# Recognition of an L,D-transpeptidase domain by a minibinder

The target is the L,D-TPase catalytic domain-containing protein from Bdellovibrionales bacterium RIFOXYC1_FULL_39_130.

Target sequence: MPELVEERSPNQKADLIFISKSTRQLFLMKNGEAFKEYRISLGLNPTGSKLYKGDFRTPEGLYTISAHEPNSDYHKALRISYPDKNDIKRANDLSKSPGGDIMIHGETNDPGILAKILEALGFENYEDISNDFIYRFNWTRGCIAVRNNEVEEIYNAVKDGTKIWIQP

Starting minibinder: DELEELFENASSSTRKLILKIYKELAKLLDDDDDDDDEDEDEKLVKIMKRLYKKYKNGSNPKYIKYALVKVAMAYLEGDQ

All structures are computed rather than measured, as are the outcomes, which come from comparing predicted interfaces.

## Helix 4 and its surroundings

Carrying Y66->W, the binder is predicted to be essentially unchanged in binding relative to the starting design, our first baseline. Y66, on binder helix 4, lies against target F123, I129 and F133. Tryptophan keeps the phenylalanine contacts and trades I129 for I134, so one aromatic ring seems to serve about as well as another. The baseline keeps tyrosine.

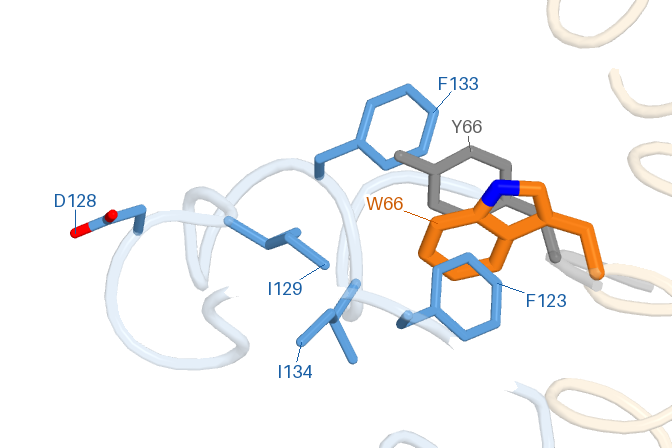
Y66->W beside target F123, I129, F133 and I134, with the old side chain in gray, the new one in orange and target residues in blue. Throughout, dashed lines are the polar contacts of just the one model drawn; the text counts only contacts that most of the models share.

If we introduce Y66->I, we can expect binding to hold about steady. The shorter, branched isoleucine makes no lasting contact with the target. Since giving up the ring costs so little, its contacts probably contribute only modestly. The substitution is not kept.

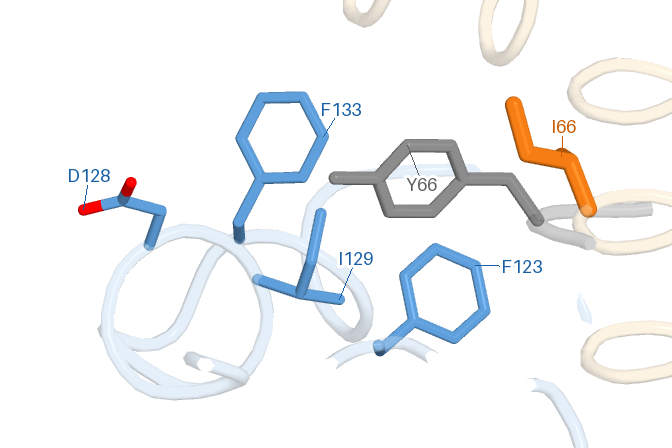
Y66->I, shown with target F123, D128, I129 and F133.

The L68->E variant, set against the baseline, is predicted to be a far weaker binder. Leucine and glutamate both touch target L121 from helix 4, but glutamate brings a charge to a nonpolar contact, where shedding water is likely to be costly. Elsewhere, binder E4 loses its salt bridge to target R136, and binder L44 parts from target I113.

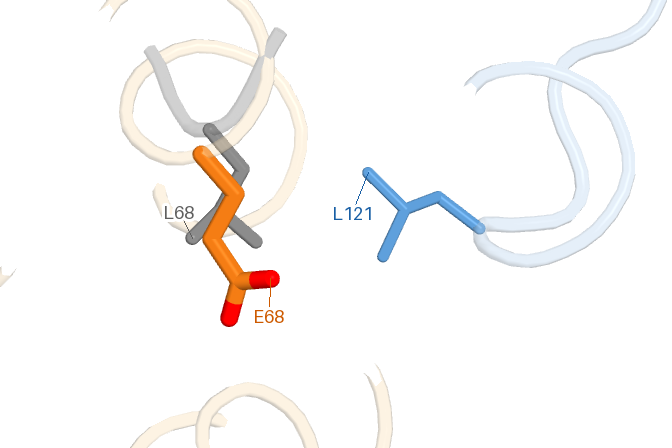
L68->E next to target L121.

With A74->E in place, the modelled binder engages the target far worse than the baseline does. Binder A74 nestles against target L44, while its backbone forms hydrogen bonds with target W139 and R141. Glutamate touches target W139 and T140 but loses those original interactions. A small side chain appears necessary for the main chain to approach this closely.

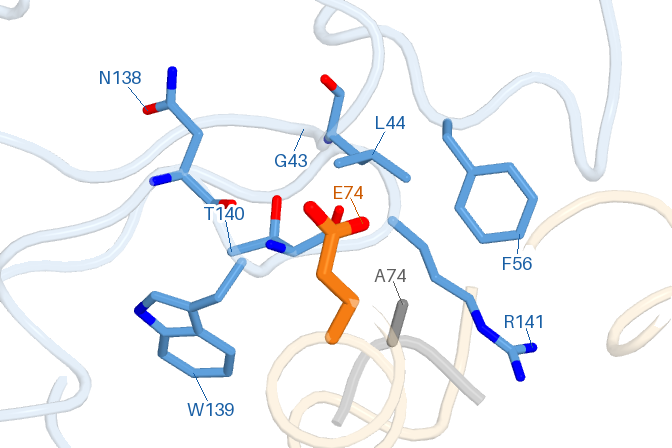
A74->E among target L44, W139, T140 and R141.

Swapped into the baseline, L44->Y + V71->L severely impairs predicted binding. Binder L44, on helix 3, spans target I113 and I117, whereas tyrosine meets only I113. On helix 4, V71 has no persistent target contact; leucine there reaches target L44, which in turn loses touch with binder A74. Either enlargement could disturb a close fit, and this step does not separate them.

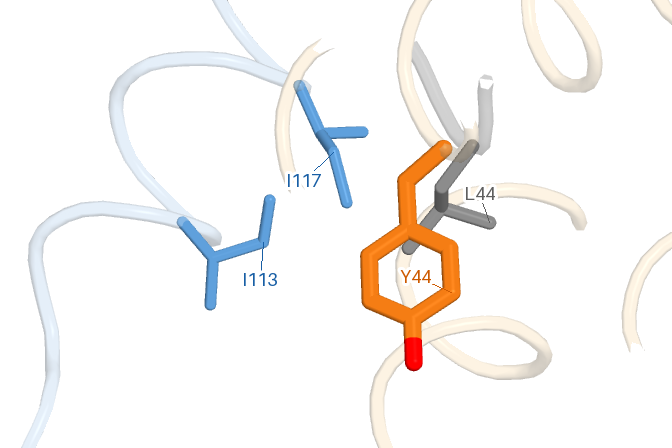
Binder L44->Y facing target I113 and I117.

## The site around target H105

The binder with R15->H + E77->F is expected to bind less avidly than the baseline. At the end of helix 4, E77 fits among target Y74, H105, T140 and C143, hydrogen bonding to H105 and the backbone of R141. A phenyl ring cannot make those bonds and lies instead against target T108, D110 and W139. On helix 2, histidine touches target P46 where R15 touches N45. The vacated polar site is a plausible cause, though the histidine may share responsibility.

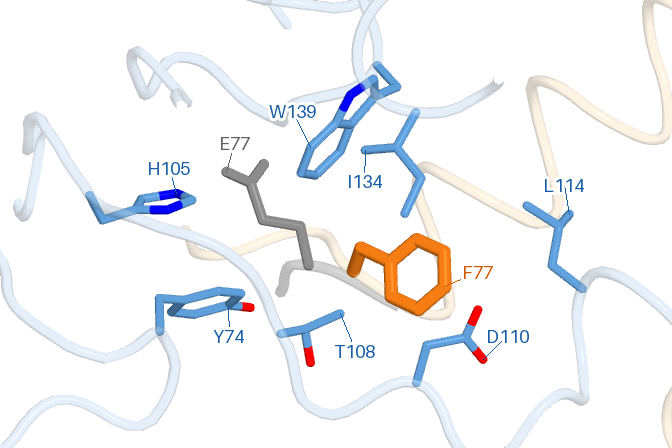
E77->F with target Y74, H105, T108, D110 and W139.

Carrying Y52->F + E77->D, the binder is about level with the baseline in predicted binding. Phenylalanine preserves the contact between helix 3 and target L121. Aspartate gives up contacts with target Y74 and C143 but retains the hydrogen bonds to H105 and the R141 backbone, while binder Q80 gains bonds to the backbone of target G142 and C143. Together with the previous step, this suggests that a carboxylate at position 77 matters more than its reach. Neither substitution is carried forward.

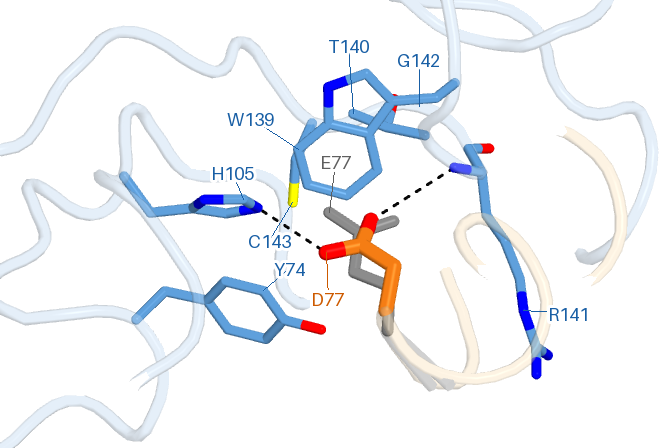
E77->D with target H105, W139, T140 and R141.

## Helix 3 along the target helix

If we introduce K49->R, the prediction is for steady binding. Either side chain rests against target A120, and no new interaction appears. The position seems indifferent to which long, basic residue it holds, and lysine stays.

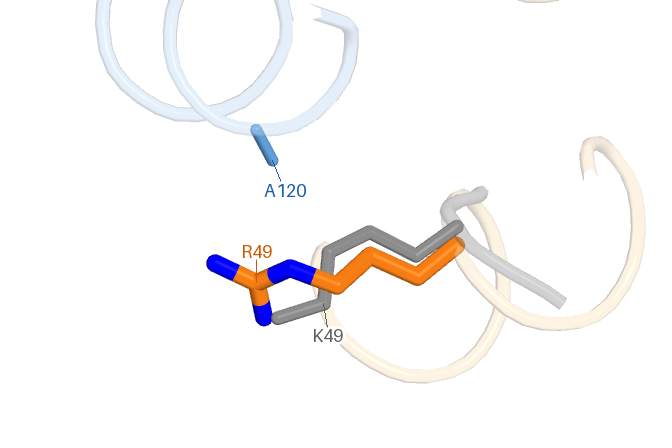
K49->R beside target A120.

The D41->F variant is computed to be a weaker binder than the baseline. Binder D41 touches target I113, whereas the ring lies farther along the target helix, on K116, I117 and A120. Helix 3 gains other contacts too, but binder E8 loses its salt bridges to target R24 and R39, and binder L19 leaves target F56. Extra local packing may come at the expense of the fit elsewhere.

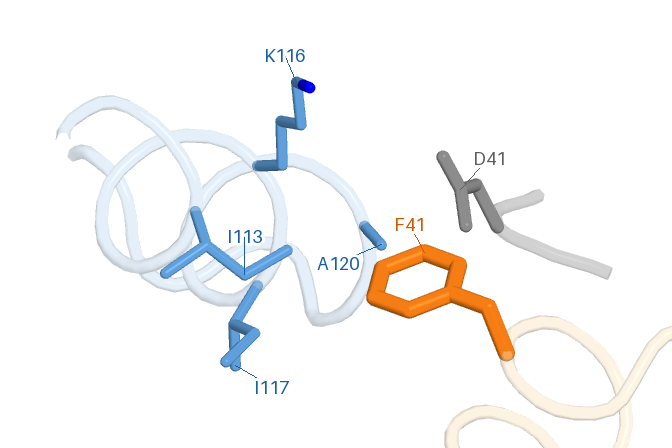
D41->F along target I113, K116, I117 and A120.

With D41->Y in place, the target is predicted to be engaged less well than by the baseline. Tyrosine leans on target K116 and hydrogen bonds to the backbone of K116 and I117. However, binder L44, M48 and Y52 lose their respective contacts with target I113, I117 and L121. Both aromatic substitutions suggest that bulk at position 41 changes how helix 3 is seated.

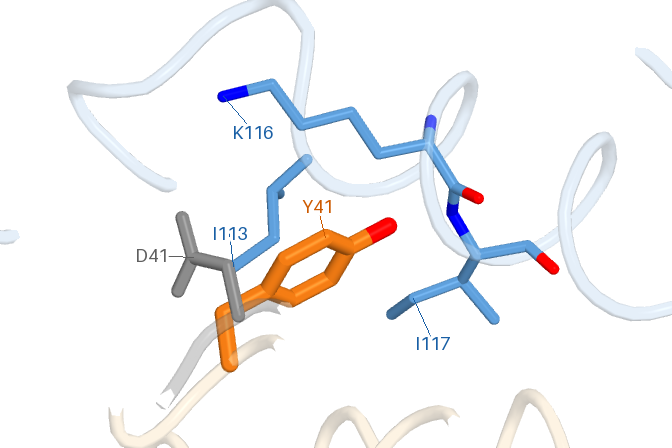
D41->Y with target I113, K116 and I117.

## Helices 1 and 2 and the adjoining interface

Swapped into the baseline, Y22->F boosts predicted binding. On binder helix 2, either ring lies against target F56 and R141, but removing the hydroxyl removes a hydrogen bond to R141. Binder E77 also picks up a contact with target W139. The contacts do not readily explain the gain; perhaps the hydroxyl's bond does not repay the cost of taking it out of water. F22 becomes part of the baseline.

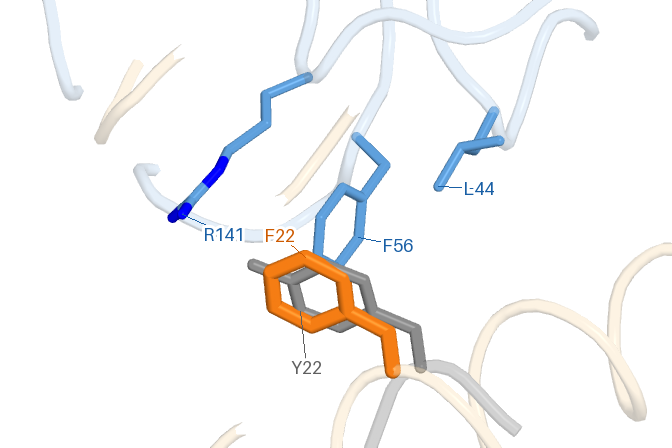
Y22->F beside target L44, F56 and R141.

The binder with E4->H + L68->E is expected to bind far less avidly than this new baseline. On helix 1, histidine forfeits the salt bridge that E4 makes with target R136, and glutamate at position 68 no longer holds target L121. The binder shifts on the target, and its A74 loses the backbone hydrogen bond to target W139. L68->E is very damaging alone in the earlier step, so it may suffice here, leaving the histidine's effect unknown.

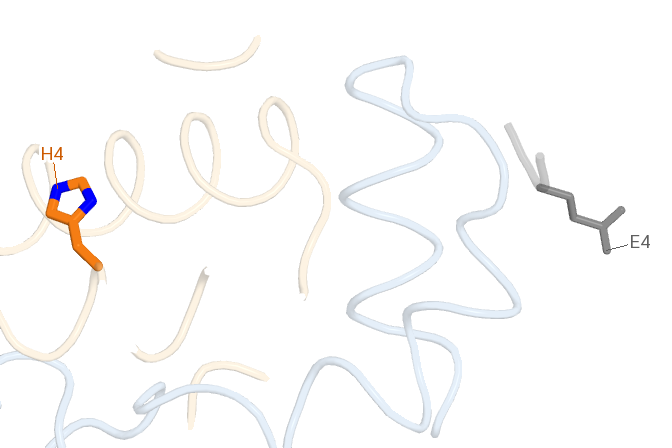
E4->H, with the old binder laid onto the new pose and no target residue near enough to be drawn.

Carrying L44->N + Y66->G, the binder is greatly impaired in predicted binding relative to the baseline. Before the change, binder L44 covers target I113 and I117, and Y66 meets target F123 and F133. Afterwards the binder cannot be placed reliably, so new contacts cannot be described. Asparagine offers little hydrophobic surface and glycine tends to destabilize helices, so either could contribute.

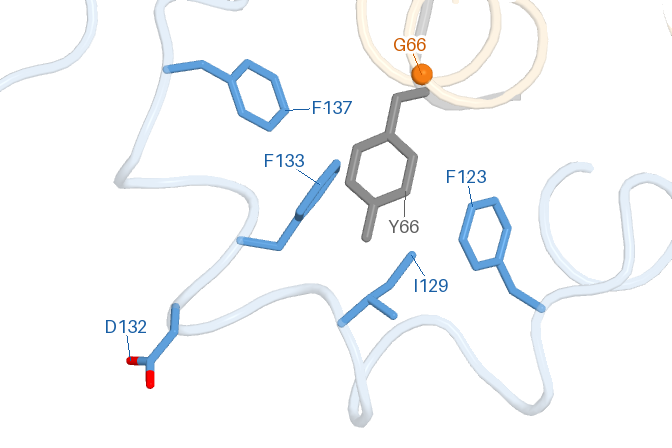
Y66->G, shown with target F123, I129, F133 and F137.

If we introduce I18->Q + K70->N, we can expect tighter binding. In the baseline, I18 on helix 2 and K70 on helix 4 both touch target L44, and K70 hydrogen bonds to the backbone of target N138. Glutamine only grazes that leucine, and asparagine settles against target W139. Meanwhile, binder loop residue N9 gains a contact with target P46 and hydrogen bonds to target N138 and the K21 backbone, although binder E8 loses its salt bridge to target R39. The benefit may therefore be indirect, and neither substitution can be credited alone. Both join F22 in the baseline.

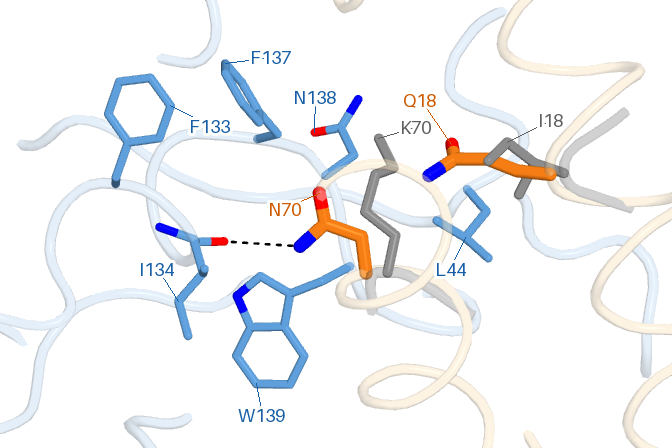
I18->Q + K70->N with target L44, F137, N138 and W139.

## Around target I113, F123 and F56

The L44->A variant, set against the updated baseline, is predicted to be a far weaker binder. Alanine is too short to maintain the leucine's contacts with target I113 and I117. This step isolates binder position 44, and it agrees with the paired tyrosine and asparagine substitutions in suggesting a need for an aliphatic side chain of about leucine's size.

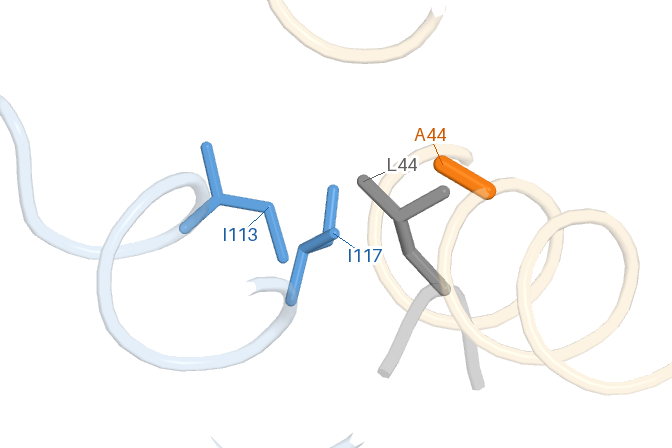
Binder L44->A opposite target I113 and I117.

With D41->E + K65->R in place, the modelled binder engages the target about as well as the baseline. Glutamate keeps the contact with target I113 and adds a salt bridge to K116, but like aspartate it sits near the negative charge of target D110. On helix 4, arginine repeats lysine's hydrogen bonds to the backbone of target L121 and G122, and touches L121 as well as F123. These conservative exchanges seem to preserve each residue's role, and neither is kept.

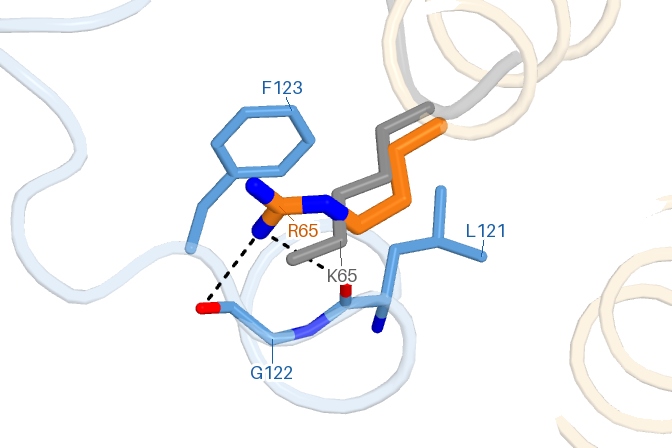
K65->R beside target L121, G122 and F123.

Swapped into the baseline, D41->N + V69->T impairs predicted binding. Asparagine still touches target I113 and removes the like charge near target D110. On helix 4, V69 fits among target L118, F123 and I134, whereas threonine retains only I134. Binder N9 also loses its hold on target K21, P46 and N138. A hydroxyl in a hydrophobic hollow is a likely liability, although the asparagine's share is unresolved.

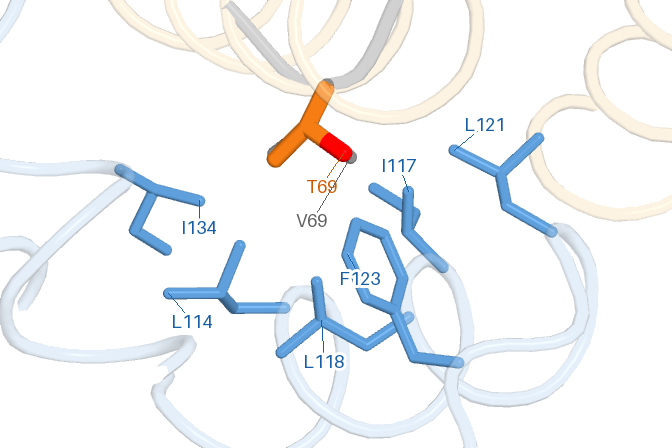
V69->T among target L118, L121, F123 and I134.

The binder with L19->M + L76->Q is expected to bind less avidly than the baseline. On helix 2, L19 touches target N45 and F56, and methionine keeps only F56. On helix 4, L76 rests on target I113 while its backbone hydrogen bonds to target Y74; glutamine merely brushes these residues. Weaker packing near the end of helix 4 could explain the result, but neither substitution is tested alone. The baseline stands.

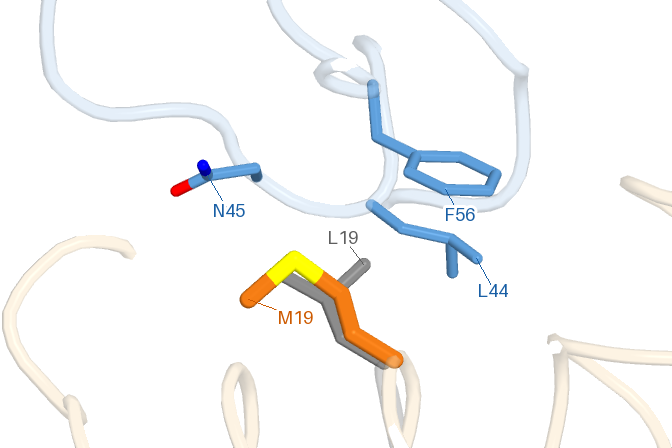
L19->M with target L44, N45 and F56.

## The interface as a whole

The best design carries I18->Q + Y22->F + K70->N. It is predicted to bind far better than the starting design, and its interface is modelled with confidence.

Final minibinder: DELEELFENASSSTRKLQLKIFKELAKLLDDDDDDDDEDEDEKLVKIMKRLYKKYKNGSNPKYIKYALVNVAMAYLEGDQ

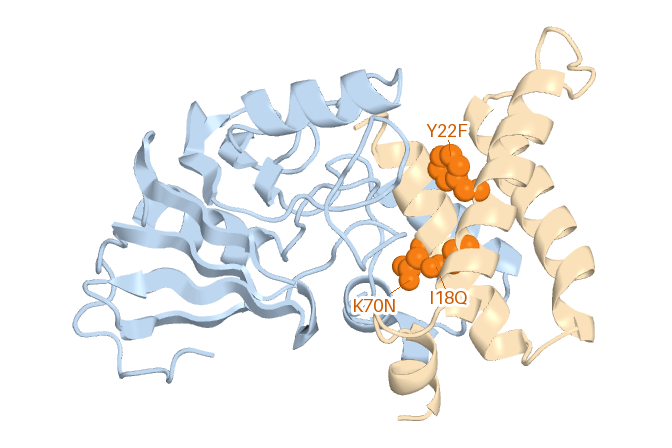
The final complex, with the target in pale blue, the binder in pale orange and the side chains that differ from the start as orange spheres.

The predictions favor a binder that lays nonpolar side chains along the target helix from I113 to L121. Leucines at binder positions 44 and 68 have the clearest support, with valine at 69 and leucine at 76 suggested by paired substitutions. Beside target W139 and R141, they favor a small residue at binder position 74, which lets the backbone form hydrogen bonds. A carboxylate at 77, directed at target H105, also appears to suit the site. Phenylalanine is preferred to tyrosine at 22, and glutamine at 18 with asparagine at 70 is favored as a pair.

Binder position 66 accepts tryptophan or isoleucine, and positions 49, 52 and 65 appear to tolerate conservative exchanges. Position 41 fares best with an acidic residue. The predictions argue against aromatic bulk at 41, truncation at 44, a negative charge at 68 or 74 and, less certainly, polar side chains at 69 and 76 or a ring in place of the carboxylate at 77.